The target was the MPN domain of the UPF0758 protein Sde_3678 from Saccharophagus degradans.

Target sequence: SLTSTTAVKQFVSAQLRHRQSEVFALILLNTQNQLIKFVELFNGTIDSASVYPREVVKTALSHNAAAVILAHNHPSGIAEPSEPDKAITKRLQQALQLVDIRTLDHLVVGDTEAVSFAERGWI

Starting antibody Fv, numbered sequentially along each of its heavy and light chains: VH: EVQLVESGGGLIQPGGSLRLSCAASGLFLEFHAMSWVRQAPGKGLEWVSVIYGDGNTKYADSVKGRFTISRDNSKNTLYLQMNSLRAEDTAVYYCARITWIEASWGQGTLVTVSS VL: DIQMTQSPSSLSASVGDRVTITCQASQDIYDYLNWYQQKPGKAPKLLIYDADTLQTGVPSRFSGSGSGTDFTFTISSLQPEDIATYYCQQSYDYLLTFGQGTRLEIK

Computed backbone of the complex, before any changes:
Amino acid sequence: SLTSTTAVKQFVSAQLRHRQSEVFALILLNTQNQLIKFVELFNGTIDSASVYPREVVKTALSHNAAAVILAHNHPSGIAEPSEPDKAITKRLQQALQLVDIRTLDHLVVGDTEAVSFAERGWI
Amino acid sequence: EVQLVESGGGLIQPGGSLRLSCAASGLFLEFHAMSWVRQAPGKGLEWVSVIYGDGNTKYADSVKGRFTISRDNSKNTLYLQMNSLRAEDTAVYYCARITWIEASWGQGTLVTVSS
Amino acid sequence: DIQMTQSPSSLSASVGDRVTITCQASQDIYDYLNWYQQKPGKAPKLLIYDADTLQTGVPSRFSGSGSGTDFTFTISSLQPEDIATYYCQQSYDYLLTFGQGTRLEIK
Repeated sequence: SLTSTTAVKQFVSAQLRHRQSEVFALILLNTQNQLIKFVELFNGTIDSASVYPREVVKTALSHNAAAVILAHNHPSGIAEPSEPDKAITKRLQQALQLVDIRTLDHLVVGDTEAVSFAERGWI
Repeated sequence: EVQLVESGGGLIQPGGSLRLSCAASGLFLEFHAMSWVRQAPGKGLEWVSVIYGDGNTKYADSVKGRFTISRDNSKNTLYLQMNSLRAEDTAVYYCARITWIEASWGQGTLVTVSS
Repeated sequence: DIQMTQSPSSLSASVGDRVTITCQASQDIYDYLNWYQQKPGKAPKLLIYDADTLQTGVPSRFSGSGSGTDFTFTISSLQPEDIATYYCQQSYDYLLTFGQGTRLEIK
């Protein structure tokens, strides 16, 4: 069950924290914020050249998501979001907003902690 | 559609206390950073306090130790407890959700602190 | 605190005029700057975010530019309904701060 920020952080950390490369994933949610699917979309450096908004939007629409949570890991172990992480997050939020899909959060997973954009008041 | 509705404003004497409420619909407060912003008559906007999704809080120096932001997730309601009120606290108080690309504001509730 | 210095404090212009308001941050805030319009008795309304991006439904006569510490808000052709007070606001730091406001009037 993914009904709290703590539960989401634990779920995402379990999936991503030990990965050897950066992995960008979506948590797809219905109108009641229940999990539809966890989808790993991209591998490698997470930035505007490697994360494609049309693929994120297409994936969300194909599963009839009402909302998404974005997630990726930092193999370095440091969960603090980079400026490229922030830039791609804004771009994705804008793209999803145009098709009436809410972006509830973006989680960055390190070795021992995860950082939530929503908890930082950024989204 | 997000709606924020403030209540609880009124006239109070210096040194008194007042509790403001902000009823939210169209969003769940526990997932969002929520702020109080005030505006003294004829003056500009001043941020007062924020509560984050994880429950962490921050305050402007001018209100630290006197004001407390809180929320009741079961009622989807944000609160501002104001103690030891001063004349300079006279303002319209707005609750707001302010992010990088979005802003939703209530219509405000007037607090007047005078003898 | 990040200080936001807005100028001018008031401005009088004619319908059809180009209006420019400036905002200066006390430190680099990159493009994390919003512009608001506030009409008397109403809550502020977000017009521009990320320094230069128009919010949905905002007329194209409004624009913003700048980055770092110096930002500009422009109304290309002033309309009667644009009478309001305008505020810049930085969103770089969690401790949000606003400019002092610019009161715009029609001559």

All structures and outcomes were computed rather than measured, so every statement about binding is a prediction from a scored model of the interface.

Light D50L was predicted to be neutral and was not retained. In CDR-L2, Asp50 had both rested against target Lys90 and formed a salt bridge with it. Leucine kept only the packing, which suggested that the charge pair was dispensable or was offset by nonpolar contact.

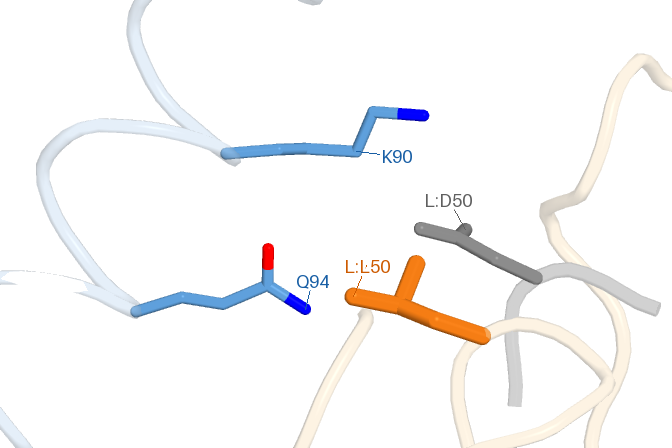
Light D50L near target Lys90 and Gln94, with the old side chain in gray, the new one in orange and target residues in blue. Throughout, dashed lines are the polar contacts of just the one model drawn; a bond that most other predictions lack is treated as absent in the text.

Heavy F31L + light Y32M + light Y49R was predicted to be damaging. Heavy Phe31 had only grazed the target, but light Tyr32 and the framework residue light Tyr49 had hydrogen-bonded to target Glu83 and Gln94, respectively. The variant could not be placed reliably on the target. Removing both hydroxyl groups may have mattered, although no mutation could be blamed individually.

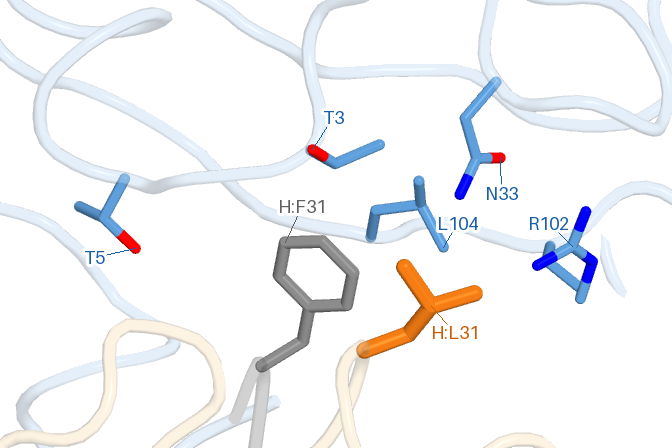
Heavy F31L with target Thr3, Thr5, Asn33, Arg102 and Leu104.

Heavy Y52F was inferior by the score. Tyr52, in CDR-H2, had lain against target Glu119 and Arg120, whereas the variant had no dependable modelled binding mode. Only a hydroxyl was removed, and it had made no evident hydrogen bond to the target, so the contacts did not explain the result.

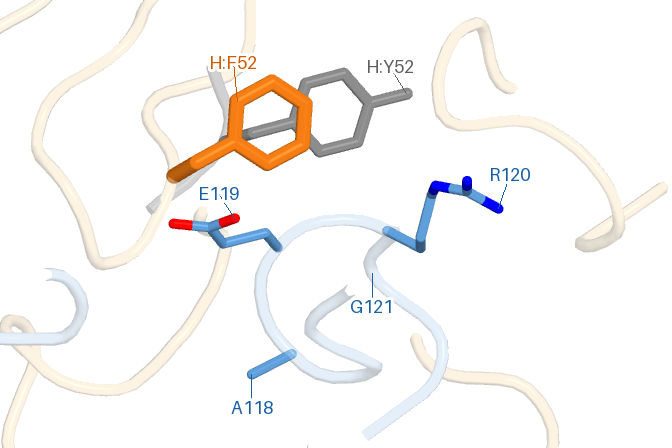
Heavy Y52F beside target residues Ala118 to Gly121.

The prediction for heavy T99L was deleterious. Thr99, in CDR-H3, had contacted the target's C-terminal Ile123, and with leucine the placement of the antibody became uncertain. The longer side chain may have fitted poorly where a compact, beta-branched one had sat.

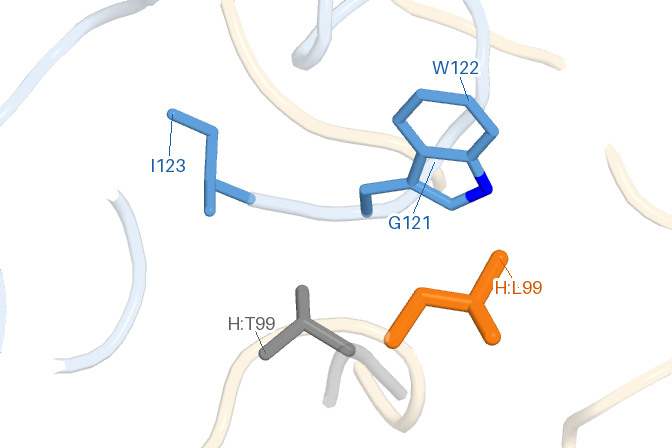
Heavy T99L, overlaid on the earlier design's pose, with target Gly121, Trp122 and Ile123.

Heavy I101A was predicted to be damaging. Ile101, also in CDR-H3, had leaned on Gln93 in a target helix. No convincing complex emerged with alanine, whose methyl group was probably too short to cover that surface.

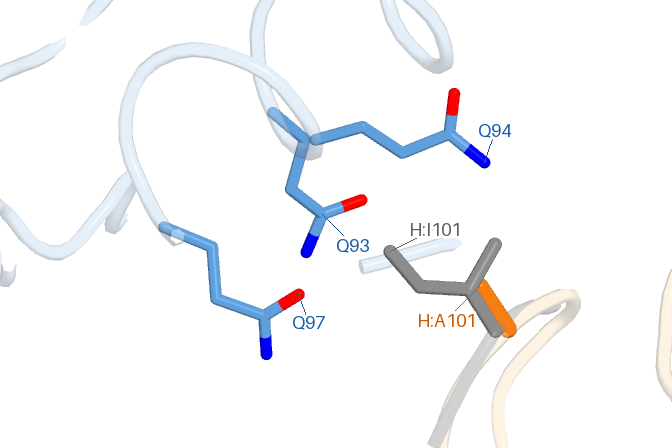
Heavy I101A, overlaid on the earlier design's pose, with target Gln93, Gln94 and Gln97.

Heavy L27R+L29F+T99V was far superior by the score and became the working design. In CDR-H1, Arg27 reached target Thr31, whereas Leu27 had made no persistent contact; position 29 made none before or after. Val99, shaped like threonine but nonpolar, kept the contact with target Ile123 and added Trp122.

Nearby, heavy Phe28 settled against target Ala67 and Leu104, and heavy Glu30 gained a hydrogen bond to target Asn33. Better seating of CDR-H1 and a more hydrophobic fit in CDR-H3 were both plausible causes, but the three mutations were not tested separately.

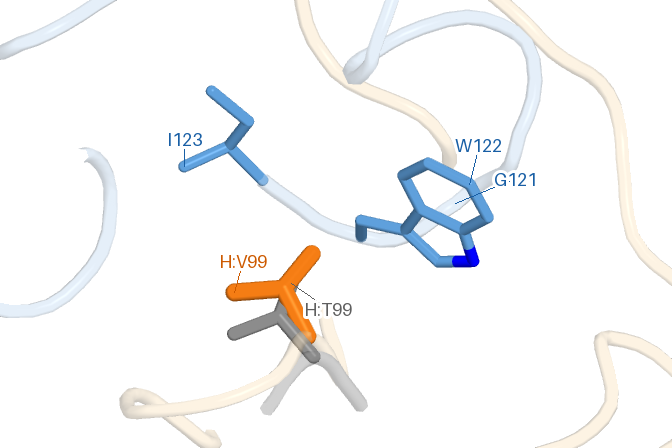
Heavy T99V with target Gly121, Trp122 and Ile123.

Heavy F28S was predicted to be deleterious. The Phe28 ring had covered target Asn33, Ala66, Ala67 and Leu104, and serine exchanged this for a hydrogen bond involving backbone at target Arg102. Heavy Arg27 also left target Thr31 and approached Arg102, bringing positive charges together. A small polar residue apparently could not replace the ring on this largely nonpolar patch.

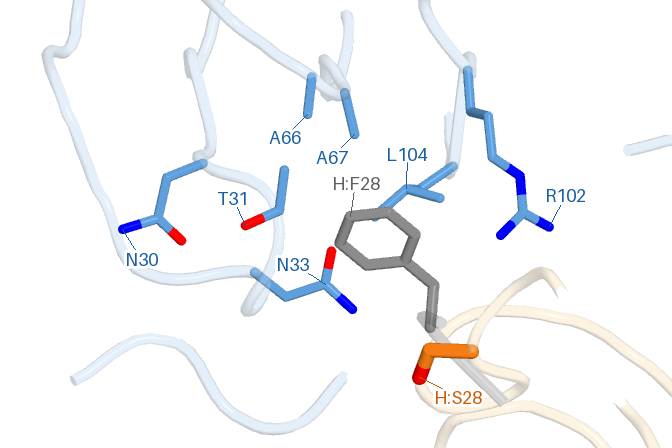
Heavy F28S with target Asn33, Ala66, Ala67, Arg102 and Leu104.

Heavy Y52T + heavy I101L + light Y32F was predicted to be tolerated, leaving the working design unchanged. Heavy Thr52 still touched target Glu119, and heavy Leu101 added target Gln94 to the Gln93 contact. Light Phe32 lost the hydrogen bond to target Glu83 but lay against Lys90. Heavy Asp54 traded its packing with target Glu119 for hydrogen bonds to the backbone of target Thr5 and Thr6. Gains and losses may have cancelled.

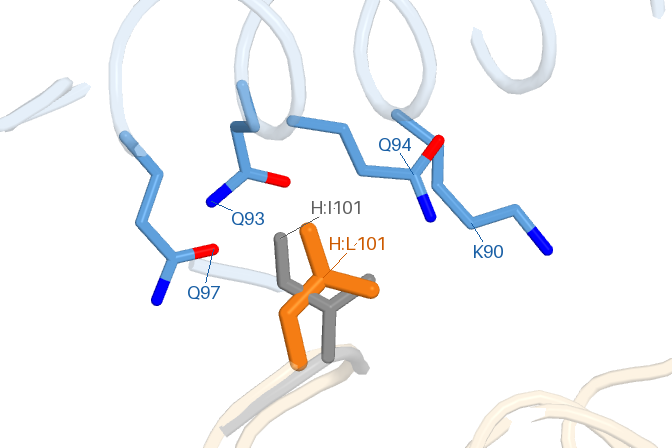
Heavy I101L with target Lys90, Gln93, Gln94 and Gln97.

Heavy Y52F, now made alongside heavy L27R+L29F+T99V, was predicted to be beneficial and was carried forward. Phenylalanine preserved the contact with target Glu119, while heavy Asp54 stopped packing against that similarly charged residue. Light Tyr30 gained contact with target Glu83, and light Tyr92 gained a hydrogen bond involving backbone with target Trp122. Because the same mutation had fared poorly in the starting design, its effect probably depended on how the surrounding loops were seated.

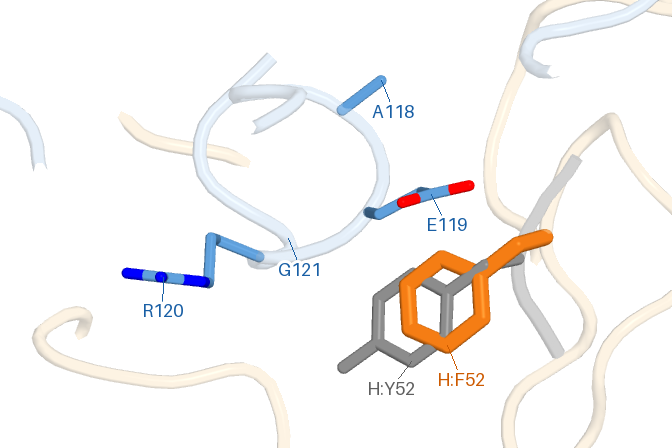
Heavy Y52F near target Ala118, Glu119, Arg120 and Gly121.

Light Y32D was predicted to be advantageous and entered the working design. In CDR-L1, Tyr32 had hydrogen-bonded to target Glu83 and lain alongside Lys90. Aspartate gave up both interactions for a salt bridge with Lys90, suggesting that complementing the lysine's charge was worth more here than the aromatic contacts.

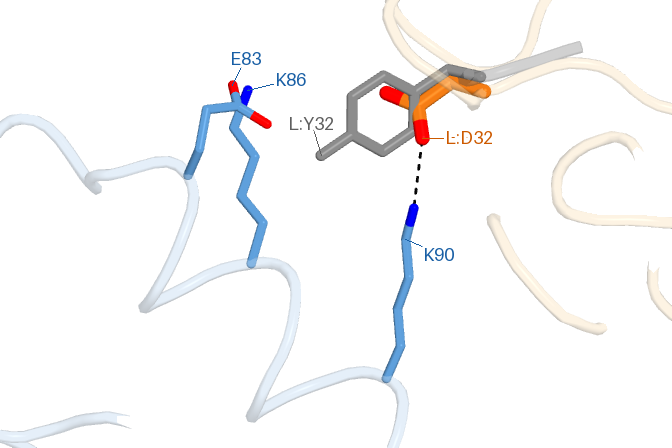
Light Y32D with target Glu83, Lys86 and Lys90.

Light D93R was inferior by the score. Both aspartate and arginine at this CDR-L3 position made only glancing contact with target Arg120. Placing a positive charge near that arginine may have been unfavorable, although no altered contact accounted for the result.

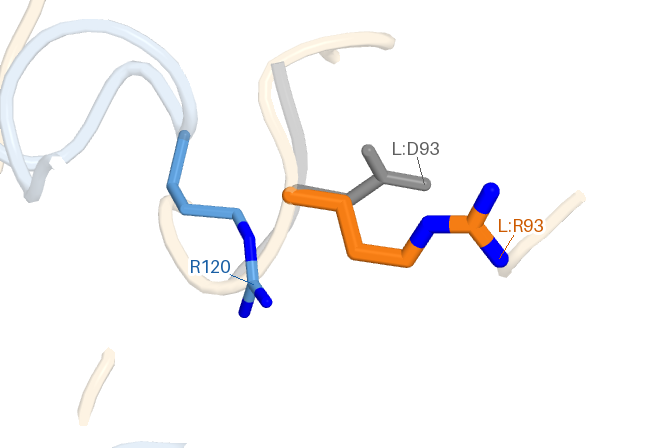
Light D93R and target Arg120.

Heavy I101H was predicted to be neutral and was not adopted. Histidine contacted target Lys90 and Gln94 in place of Gln93, and light Asp31 gained a salt bridge to Lys90. Together with the alanine and leucine variants, this suggested that the position needed enough bulk to reach the helix rather than one particular shape.

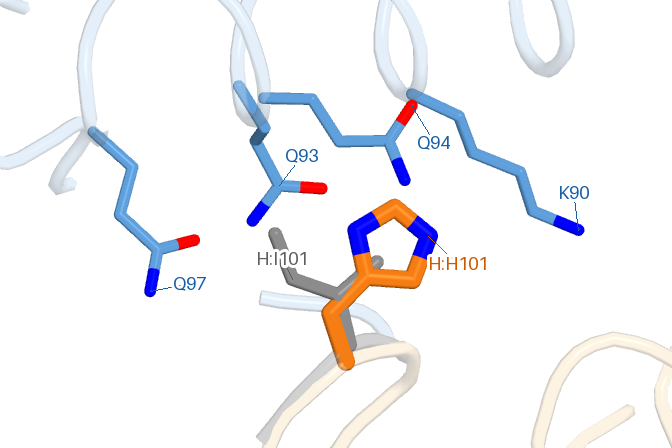
Heavy I101H with target Lys90, Gln93, Gln94 and Gln97.

For heavy V99Y, the predicted effect was damaging. Tyrosine touched the same target residues as valine, Trp122 and Ile123, so the contacts alone gave no explanation. The earlier leucine result was consistent with limited room at this position.

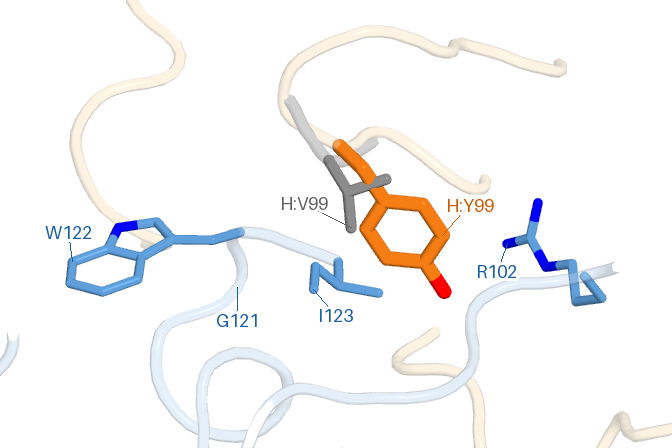
Heavy V99Y with target Arg102, Gly121, Trp122 and Ile123.

Light D50L, made in the design that now carried light Asp32, was superior by the score and was retained. Leucine again kept the packing with target Lys90 and lost the salt bridge. Light Asp31 gained a salt bridge to that lysine, while light Tyr49 lost its hydrogen bond to target Gln94. With light Asp31 and Asp32 both pairing with the charge, a further carboxylate was perhaps less useful than nonpolar cover for the lysine's aliphatic stem. That could explain why the mutation had been neutral in the starting design.

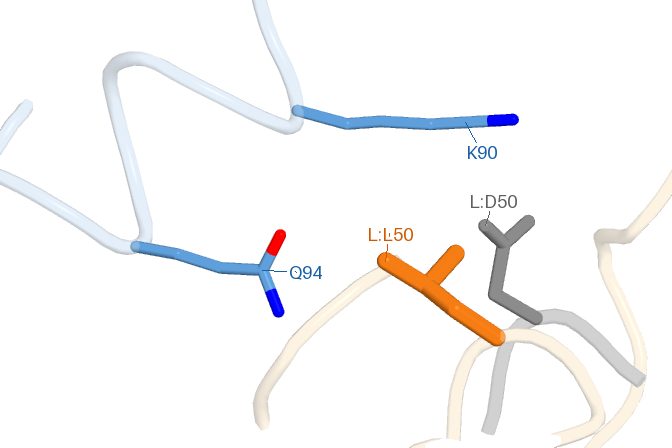
Light D50L with target Lys90 and Gln94.

Heavy F28P was predicted to be deleterious. Phe28 had contacted target Asn33, Ala67, Arg102 and Leu104, whereas proline held no lasting contact. Heavy Arg27 also lost target Thr31, and heavy His32 lost its hydrogen bond to target Arg102. Heavy Phe31 gained contact with target Ser4, and heavy Arg97 moved away from the like charge of Arg102, but these changes did not compensate. As with serine, removing the ring appeared to unsettle CDR-H1.

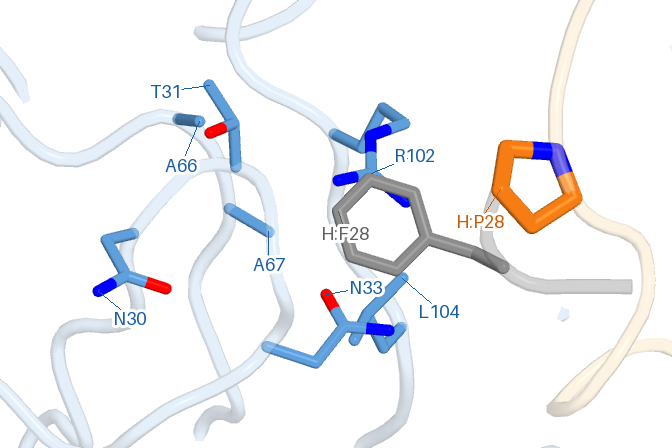
Heavy F28P with target Thr31, Asn33, Ala67, Arg102 and Leu104.

Light Y30S was predicted to be tolerated and was not carried forward. Tyr30, in CDR-L1, had rested on target Glu83, while serine merely brushed Glu83 and Lys90. The ring therefore seemed to contribute little.

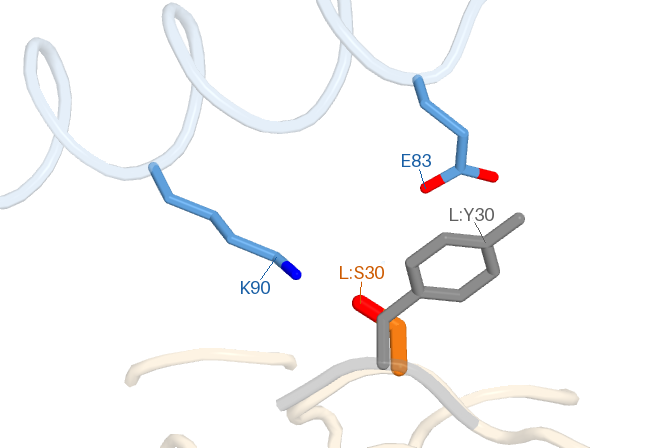
Light Y30S with target Glu83 and Lys90.

Heavy F28Y was predicted to be neutral, so phenylalanine stayed. Tyrosine preserved the contacts with target Asn33, Ala67, Arg102 and Leu104. The patch appeared to accept either aromatic ring, with nothing gained from the hydroxyl.

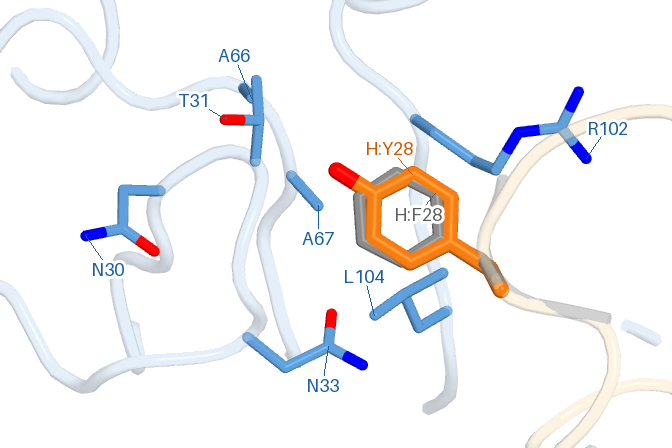
Heavy F28Y with target Asn33, Ala67, Arg102 and Leu104.

The best design overall combined heavy L27R+L29F+Y52F+T99V with light Y32D+D50L. It was far superior to the starting design by the score, and its interface was modelled with confidence.

Final sequence: VH: EVQLVESGGGLIQPGGSLRLSCAASGRFFEFHAMSWVRQAPGKGLEWVSVIFGDGNTKYADSVKGRFTISRDNSKNTLYLQMNSLRAEDTAVYYCARIVWIEASWGQGTLVTVSS VL: DIQMTQSPSSLSASVGDRVTITCQASQDIYDDLNWYQQKPGKAPKLLIYLADTLQTGVPSRFSGSGSGTDFTFTISSLQPEDIATYYCQQSYDYLLTFGQGTRLEIK

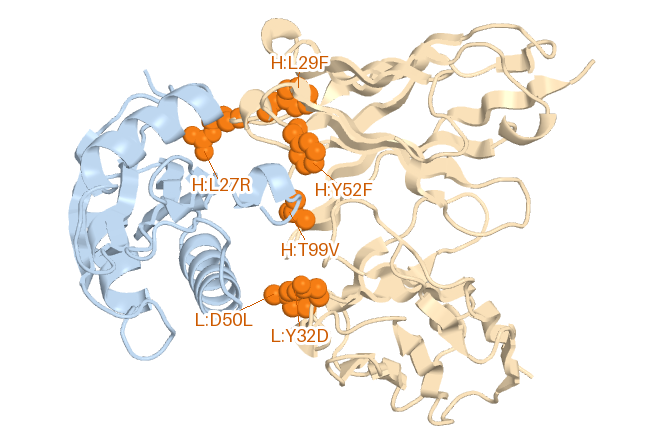
The whole final complex, with the target in pale blue, the antibody in pale orange and the side chains that differ from the start as orange spheres.

For this target, the predictions favored an aromatic residue at heavy 28, covering the patch around target Ala67 and Leu104. It was flanked by heavy Arg27 against target Thr31 and by hydrogen bonds from heavy Glu30 and His32 to target Asn33 and Arg102. In CDR-H3, they favored a compact side chain such as valine at heavy 99, against target Trp122 and Ile123, and a reasonably bulky one at heavy 101, against the helix bearing Gln93. Heavy Trp100, although never varied, spanned that helix, target Phe117 and Trp122, and formed a backbone hydrogen bond with the latter; heavy Glu102 paired with target Arg102.

Around target Lys90, the preferred arrangement was acidic residues at light 31 and 32 with leucine at light 50. That leucine, like phenylalanine at heavy 52 against target Glu119, was predicted to help only after other mutations were in place, while light 30 tolerated a small residue. The predictions argued against serine or proline at heavy 28, larger side chains at heavy 99, alanine at heavy 101, and arginine at light 93 near target Arg120.